Designing a nanobody against a bacterial acylphosphatase

The target is an acylphosphatase from Carnobacteriaceae, possibly a single domain of the protein, with this sequence: MKTVILVATGRVQGVGFRYMTKYRADLLKIYGIVKNQEDGTVYIEANGPEEKLNRFIEVVRASPSPSGNVTHLEVIENPAIKLRDKFTITD

The binder is a nanobody that starts as: EVQLVESGGGVVQPGRSLRLSCAASGFAVRDNEMHWVRQAPGKGLEWIGNIFANGSRIYNPSLKSLVTISRDDSTNTLYLQMNSLRAEDTAIYYCARFLLYFDSSTGRYKFETSWGKGTLVTVSS

In silico complex, binder last:
């Protein structure tokens, strides 16, 4: 079980990013949250098996939505985040 | 080569319905994840929704009651049905194919998006 925080910078709000992130997470059985931040970035907490979580990170880096564009992705392993059993959009 | 050609745009009165088409070549729509996106004058891109290869669909919640995405596998065509059109629906509408793949030259997953040129819808009385 691996736990990460992701912060995505770029054209990531209003472009289907959160909705498609949830879809990609659900397919991979990655759990967590995704939300817009006031600074224009998207914040993600995610937990799951390492192999699937690494794949999820690369999907986010590439952009889960065709209308989005990720110019920078910060990836922080953080064992203190809450472990979840579903992936939800929070605002 | 992959091509997407949108059609069906034009000037329509508020309250009317309109169906946009996206004719695809170079790939099968039924095997691909397809999206509709729009851009209103002076605004950024707004995601409308998608249809997956398995036929399931996700919509932007703000538009869900007004739009339906469908496809016709026999004509390799993607559709966007829009109902109860409003002036705020004036935009260029694009279809897109989203493809996620592993790029062996970089060792990373990448995506490739193929876009149409768009079709203009103007909602005006």
């Amino acid at each position: 079980m691996k736990t990460v925080i992701l912060v995505a910078t770029g054209r990531v709000q209003g472009v289907g990013f959160r909705y498609m992130t949830k879809y990609r997470a659900d397919l991979l059985k990655i759990y967590g949250i995704v939300k817009n931040q006031e600074d224009g970035t998207v914040y993600i907490e995610a937990n799951g098996p390492e192999e699937k979580l690494n794949r999820f990170i690369e999907v986010v880096r590439a952009s889960p939505s065709p209308s989005g564009n990720v110019t920078h992705l910060e990836v922080i392993e953080n064992p203190a985040i809450k472990l979840r059993d579903k992936f939800t959009i929070t605002d | 080569e992959v091509q997407l050609v949108e059609s069906g745009g034009g000037v329509v009165q508020p309250g009317r319905s309109l169906r946009l088409s996206c004719a695809a070549s170079g790939f099968a729509v039924r095997d691909n994840e397809m999206h509709w996106v729009r851009q209103a004058p002076g605004k950024g891109l707004e995601w409308i929704g998608n249809i997956f290869a398995n036929g399931s669909r996700i919509y932007n919640p703000s538009l869900k009651s007004l739009v339906t995405i469908s496809r016709d596998d026999s004509t390799n065509t993607l559709y966007l049905q829009m109902n109860s059109l409003r002036a705020e629906d004036t935009a260029i509408y694009y279809c897109a194919r989203f493809l996620l793949y592993f790029d062996s030259s970089t060792g990373r997953y990448k995506f490739e998006t193929s876009w149409g040129k768009g079709t203009l819808v103007t909602v005006s009385s």

The target's site includes helical residues Y19, M20, Y23 and R24, a second helical patch from R55 to A62, and loops at G14 to G16 and S63 to S67. Numbering is sequential along each chain and follows no antibody scheme. Below, target residues are identified as such, and all others belong to the nanobody.

All structures and outcomes here are computed rather than measured, so real binding may differ. Each round is compared with the current lead, initially the starting design, and its substitutions carry forward only if it takes the lead.

Is the N50M, F52K and L100Y variant better, worse or a tie?

Prediction: Far worse. In the current lead, N50 and F52 of CDR2 rest on target M20, F52 also meets target Y23, and L100 of CDR3 grazes target V59. The variant cannot be placed reliably on the target. Putting a charged lysine against a largely nonpolar patch may contribute.

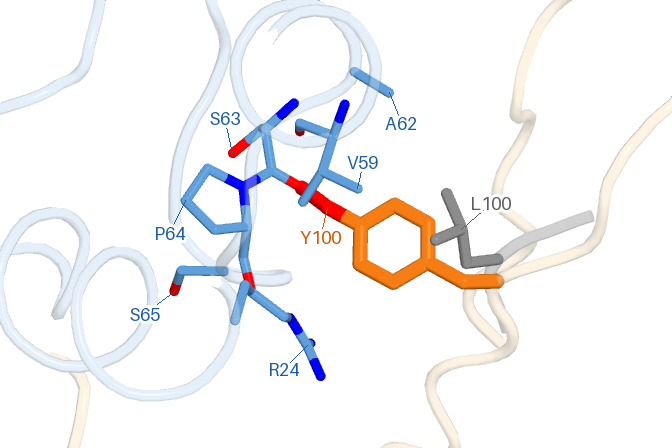
L100Y near target R24, V59 and P64, with the old side chain gray, the new one orange and target residues blue. Here and below, any dashes link polar atoms that lie close in one sampled model; a bond that most other predictions lack is treated as absent in the text.

Do E33D, F52W and F98E damage binding to the target?

Prediction: They do; binding suffers. D33 keeps the salt bridge to target R24, and W52 still covers target M20 and Y23. However, F98 in CDR3 spans target R24, P64, S65 and P66, whereas E98 retains only the last. A carboxylate probably suits this proline-rich surface poorly. I58 also leaves target Y23.

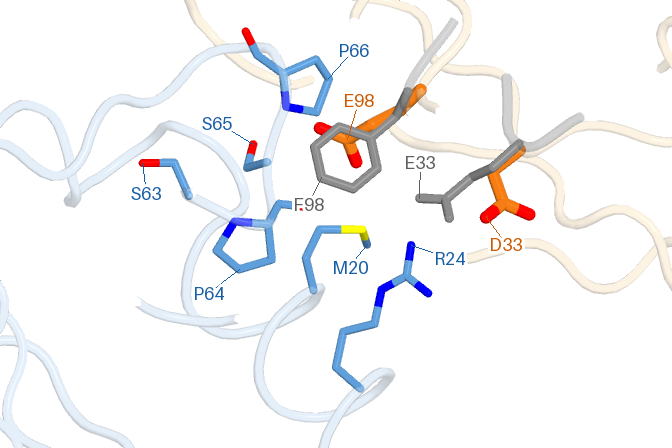
F98E and E33D beside target M20, R24 and S63 to P66.

Good or bad for binding: H35L, Y109K and F111N?

Prediction: Bad. H35 in CDR1 normally touches target M20 and P66, while in CDR3, F111 lies on target A62 and S63 and Y109 skims the second helical patch. No dependable arrangement emerges for the variant, leaving the cause unresolved.

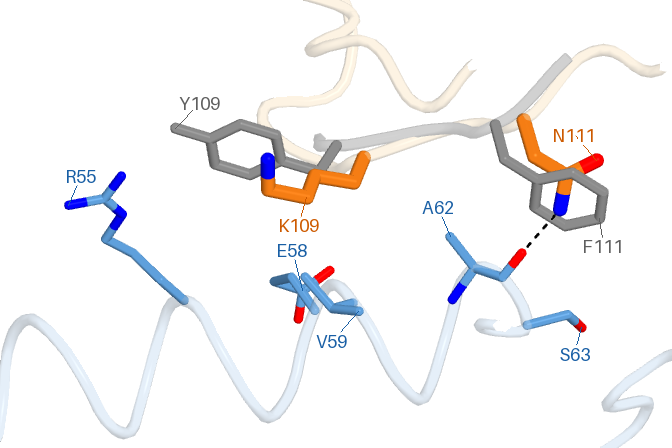
F111N and Y109K with target R55, E58, A62 and S63.

How does the F52V, F98G and R108K variant rate: better, worse or a tie?

Prediction: A tie. V52 keeps target Y23 but loses target M20, and G98 gives up the ring's contacts. K108 no longer holds a positive charge near target R61, while I58, L100 and F111 gain contacts with target Y19, R24 and S65, respectively. These changes may offset the missing rings.

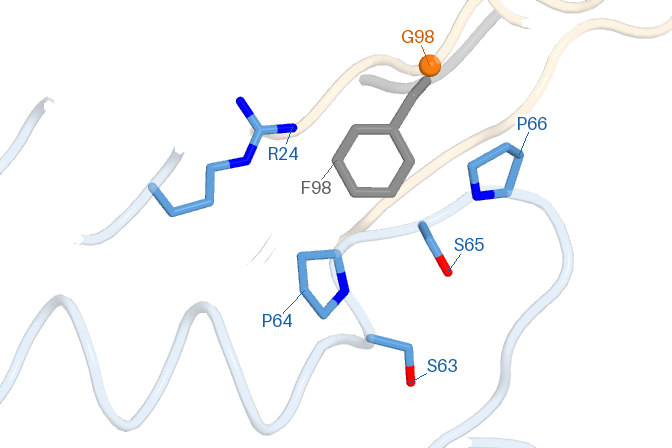
F98G facing target R24 and S63 to P66.

Does binding suffer with A96Y and F98W?

Prediction: It does, severely. A96 only brushes target P66, which F98 already covers. With both enlarged, the nanobody has no trustworthy position on the target. Crowding against the target loop is a plausible explanation.

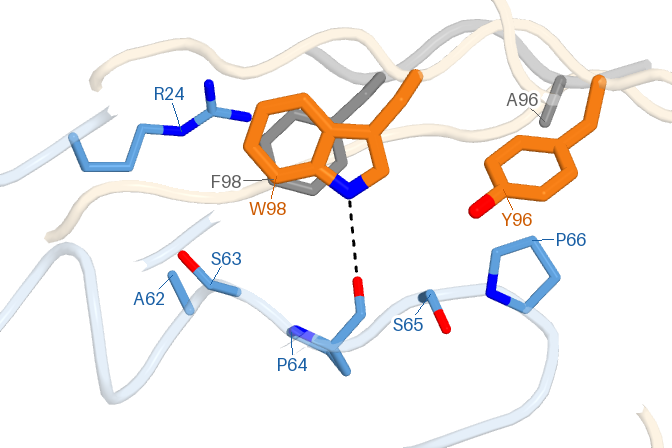
F98W and A96Y near target R24 and A62 to P66.

Are E33W and F52W good or bad for binding?

Prediction: Very bad. Tryptophan cannot replace the salt bridge from E33 in CDR1 to target R24, and the variant's placement is uncertain. Since W52 preserves the contacts with target M20 and Y23 in round two, suspicion falls on E33W or on the two bulky rings together.

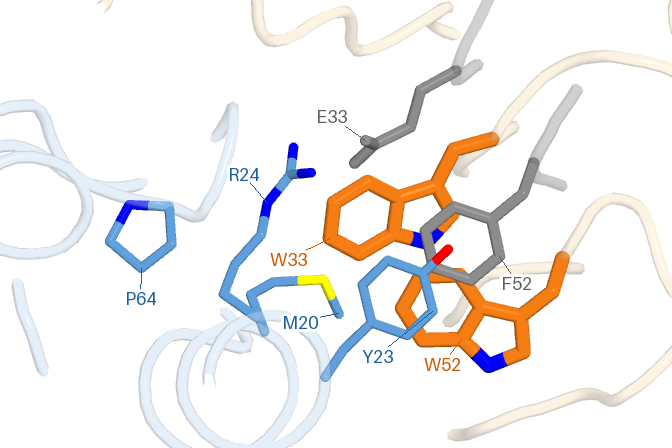
F52W and E33W beside target M20, Y23 and R24.

Better, worse or a tie: H35M with F111I?

Prediction: Worse. I111 still meets target A62 and S63, and M35 keeps target P66 but loses target M20. In the framework, W47 also loses target M20, and V37 and L45 leave target S67. This thinner packing may outweigh a new contact between I58 and target Y19.

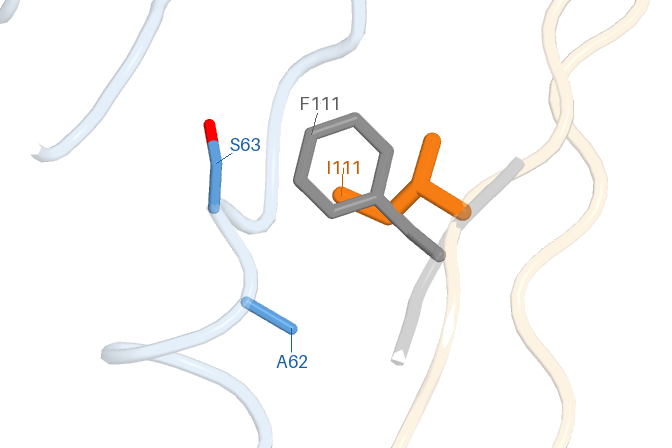
F111I next to target A62 and S63.

Do F52R and R108K harm binding?

Prediction: They do; binding weakens. R52 hydrogen-bonds to target Y23 but gives up target M20, and T113 loses target P66. K108 moves from near target R61 to graze target E58. Because R108K also appears in a tie, arginine at 52 is the likelier problem.

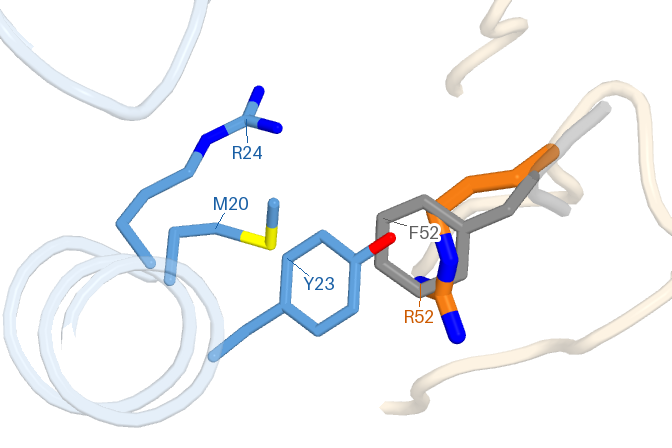
F52R with target M20, Y23 and R24.

Good or bad for binding: N50S, R108H and Y109F?

Prediction: Neither good nor bad. H108 exchanges a like-charge encounter with target R61 for a hydrogen bond to target E58, and F109 stays peripheral. The shorter S50 hardly reaches target M20, and I58 loses target Y23. Gains and losses may cancel.

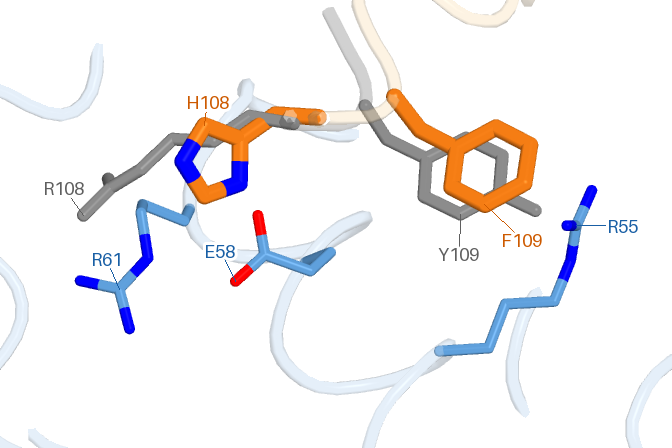
Y109F and R108H near target R55, E58 and R61.

Is the E33Q and H35M variant better, worse or a tie?

Prediction: Far worse. Glutamine has roughly glutamate's shape but lacks the charge that pairs with target R24, while methionine replaces the ring lying on target M20 and P66. No reliable complex results. H35M does less harm in round seven's combination, hinting that the lost charge matters.

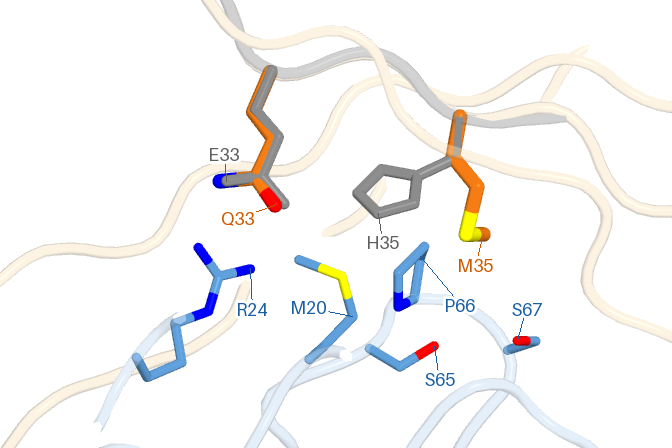
E33Q and H35M laid onto the earlier design's pose, near target M20, R24 and P66.

Do R108Q, Y109K and T113L damage binding?

Prediction: They do; binding suffers badly. Q108 removes a positive charge near target R61, but K109 adds one where tyrosine brushes target R55. L113 puts more bulk where threonine meets target P66. Repulsion or crowding is possible, although the variant's position is too uncertain to tell.

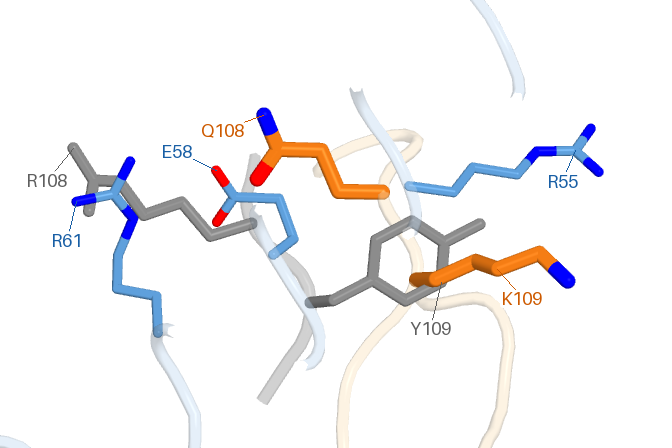
Y109K and R108Q beside target R55, E58 and R61.

Are F98H and T106S good or bad for binding?

Prediction: Very good, and this becomes the current lead. H98 leaves target R24 but stays against target P64 to P66, adding a hydrogen bond to the backbone of target S63. L100 picks up target R24 and the Y109 backbone bonds to target E58, although I58 loses target Y23. Position 106 has no lasting contact before or after, so histidine's compact, polar ring is the likelier contributor, though it is not tested alone.

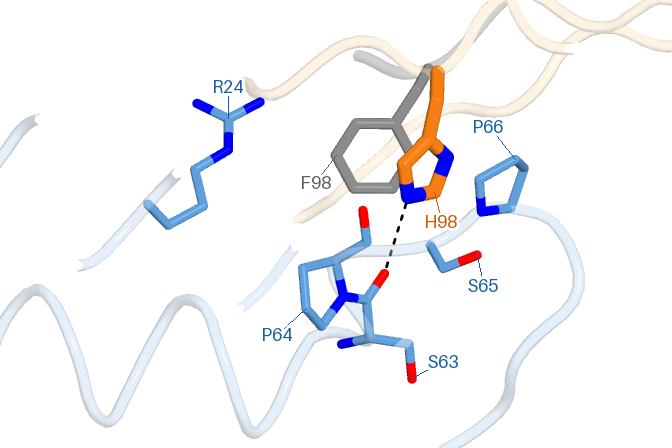
F98H facing target R24 and S63 to P66.

Better, worse or a tie: S56G, H98F and S104I?

Prediction: Far worse. F98 keeps the loop packing but cannot hydrogen-bond to target S63. Y109 loses its bond to target E58, and F111 loses target R24 and V59, while W47 gains a backbone hydrogen bond with target G14. Positions 56 and 104 stay off the target, so any effect of theirs is presumably indirect.

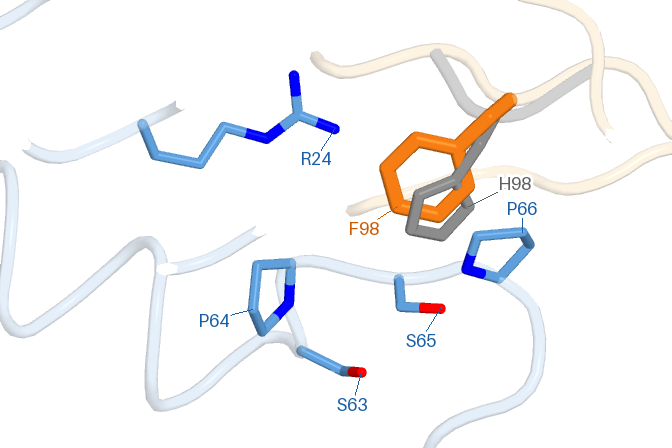
H98F beside target R24 and S63 to P66.

Does binding suffer with N54G, H98F and F111T?

Prediction: It doesn't; binding improves, making this the current lead, with S106 retained. The hydrogen bonds to target S63 and E58 again disappear, and W47 again bonds to target G14. T111 touches only target A62, where phenylalanine covers a broad patch. L100 gains target P64, Y109 trades target R55 for target V59, and position 54 remains out of contact. The smaller threonine may let neighboring CDR3 residues settle onto the target. Evidently, H98F alone does not decide the outcome.

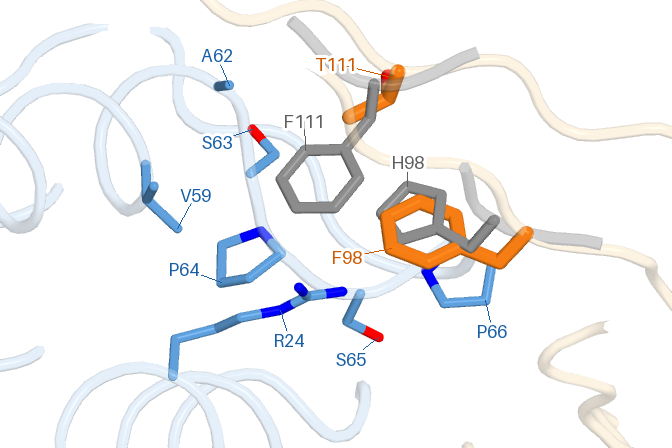
H98F and F111T with target R24, V59 and A62 to P66.

Good or bad for binding: E33V, F52Y and L100F?

Prediction: Very bad. V33 abandons the salt bridge to target R24. Y52, H35 and N50 all lose target M20, and T113 loses target P66. F100 adds target A62 to leucine's contacts, apparently too little to repay the lost charge pair and packing.

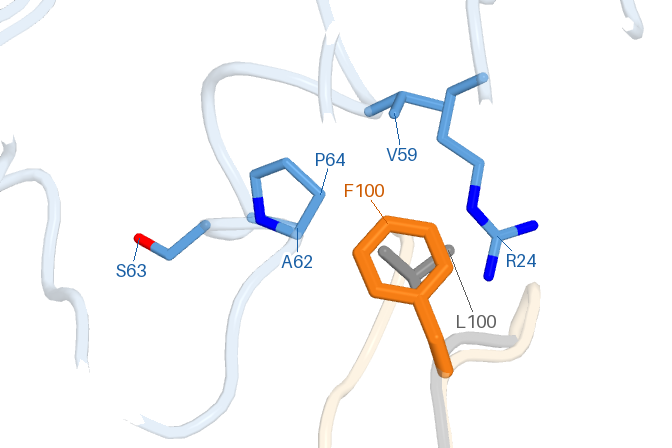
L100F near target R24, V59, A62 and P64.

How does the E33D, F52R and F98P variant rate: better, worse or a tie?

Prediction: Far worse. This time the shorter D33 misses target R24. R52 keeps only target Y23, P98 keeps only target P66, and N50 and I58 leave target M20. T111 gains a hydrogen bond to the backbone of target A62, but the widespread losses seem to dominate.

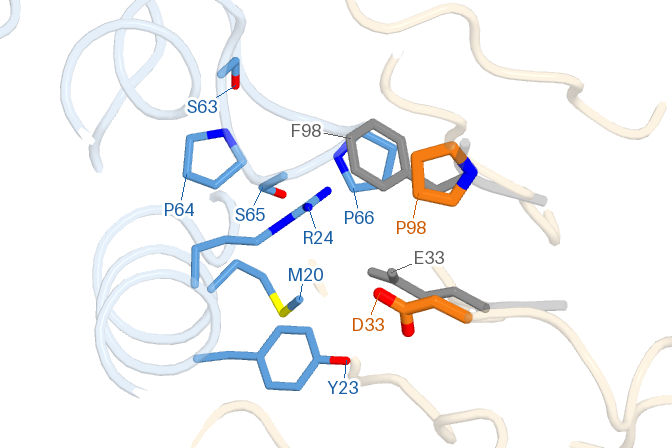
F98P and E33D beside target M20, Y23, R24 and P66.

Do A28L, S56G and F102Y harm binding?

Prediction: They don't; binding is stable, and the current lead stays. None of these positions engages the target consistently with either side chain, which probably explains the tolerance.

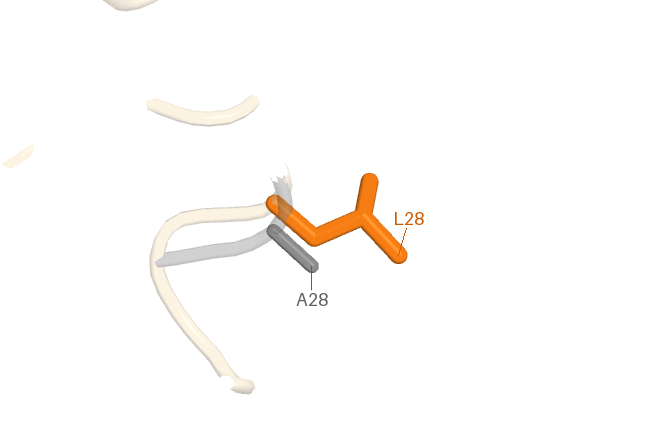
A28L, with no target residue close enough to draw.

Are F98Y, Y109N and T111K good or bad for binding?

Prediction: Bad. Y98 adds contact with target R24 and a hydrogen bond to target S63, and K111 bonds to the backbone of target S65, P66 and G68. However, N109 only skims target E58 and V59, where tyrosine packs, and L100 loses target P64. New hydrogen bonds may not compensate for lost packing and the cost of stripping water from polar groups.

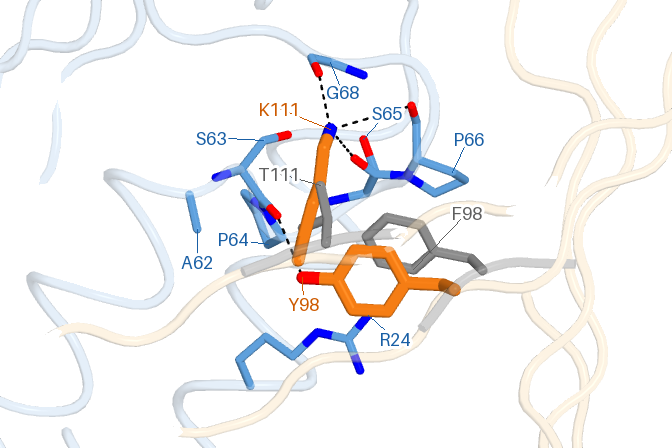
F98Y and T111K with target R24, A62 to P66 and G68.

Is the G54D and G107N variant better, worse or a tie?

Prediction: A tie, so neither substitution is kept. Neither the glycines nor their replacements make lasting contact with the target, and the new polar side chains probably face water.

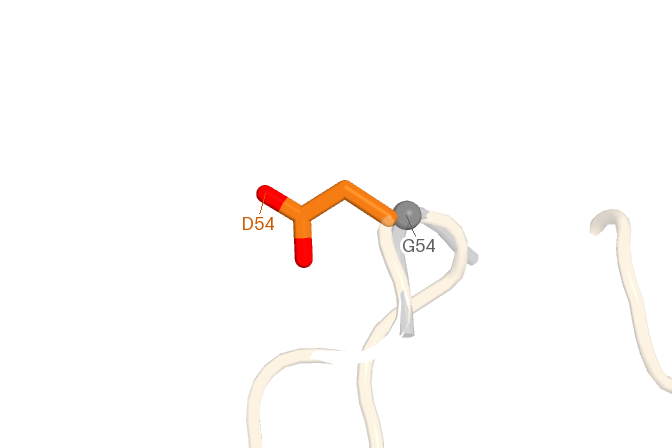
G54D, with no target residue near enough to show.

The best design overall comes from round fourteen and is predicted to bind far better than the start, with a confidently modelled interface. It carries N54G, T106S and F111T, with position 98 back to phenylalanine: EVQLVESGGGVVQPGRSLRLSCAASGFAVRDNEMHWVRQAPGKGLEWIGNIFAGGSRIYNPSLKSLVTISRDDSTNTLYLQMNSLRAEDTAIYYCARFLLYFDSSSGRYKTETSWGKGTLVTVSS

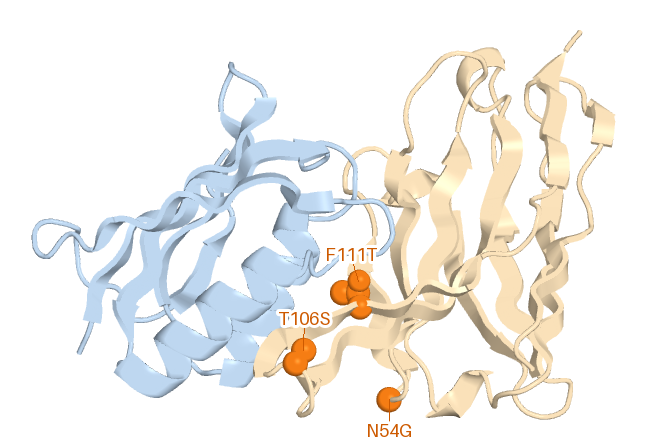
The final complex, with the target pale blue, the binder pale orange and side chains that differ from the start as orange spheres.

What does this target want from a binder?

The predictions favor glutamate at 33 to reach target R24. Every variant replacing it fares worse, although each includes other substitutions. They also favor keeping target M20 covered by H35, W47, N50, F52 and I58, with the aromatic W47 and F52 extending to target Y19 and Y23, respectively. Nonpolar framework residues V37, L45 and W115 support the other side, at target P66 and S67.

In CDR3, the favored arrangement is a compact ring at 98, phenylalanine or histidine depending on its neighbors, against the target's proline-rich loop, though glycine ties in one combination. The best design adds nonpolar L100 and aromatic Y109 on target V59, with a small threonine at 111. Positions 28, 54, 102 and 107 appear tolerant.

The predictions discourage combinations that replace H35, put a positive charge at 52 or 109, place glutamate or proline at 98, or enlarge 96 and 98 together. They also favor preserving close packing over trading it for extra hydrogen bonds.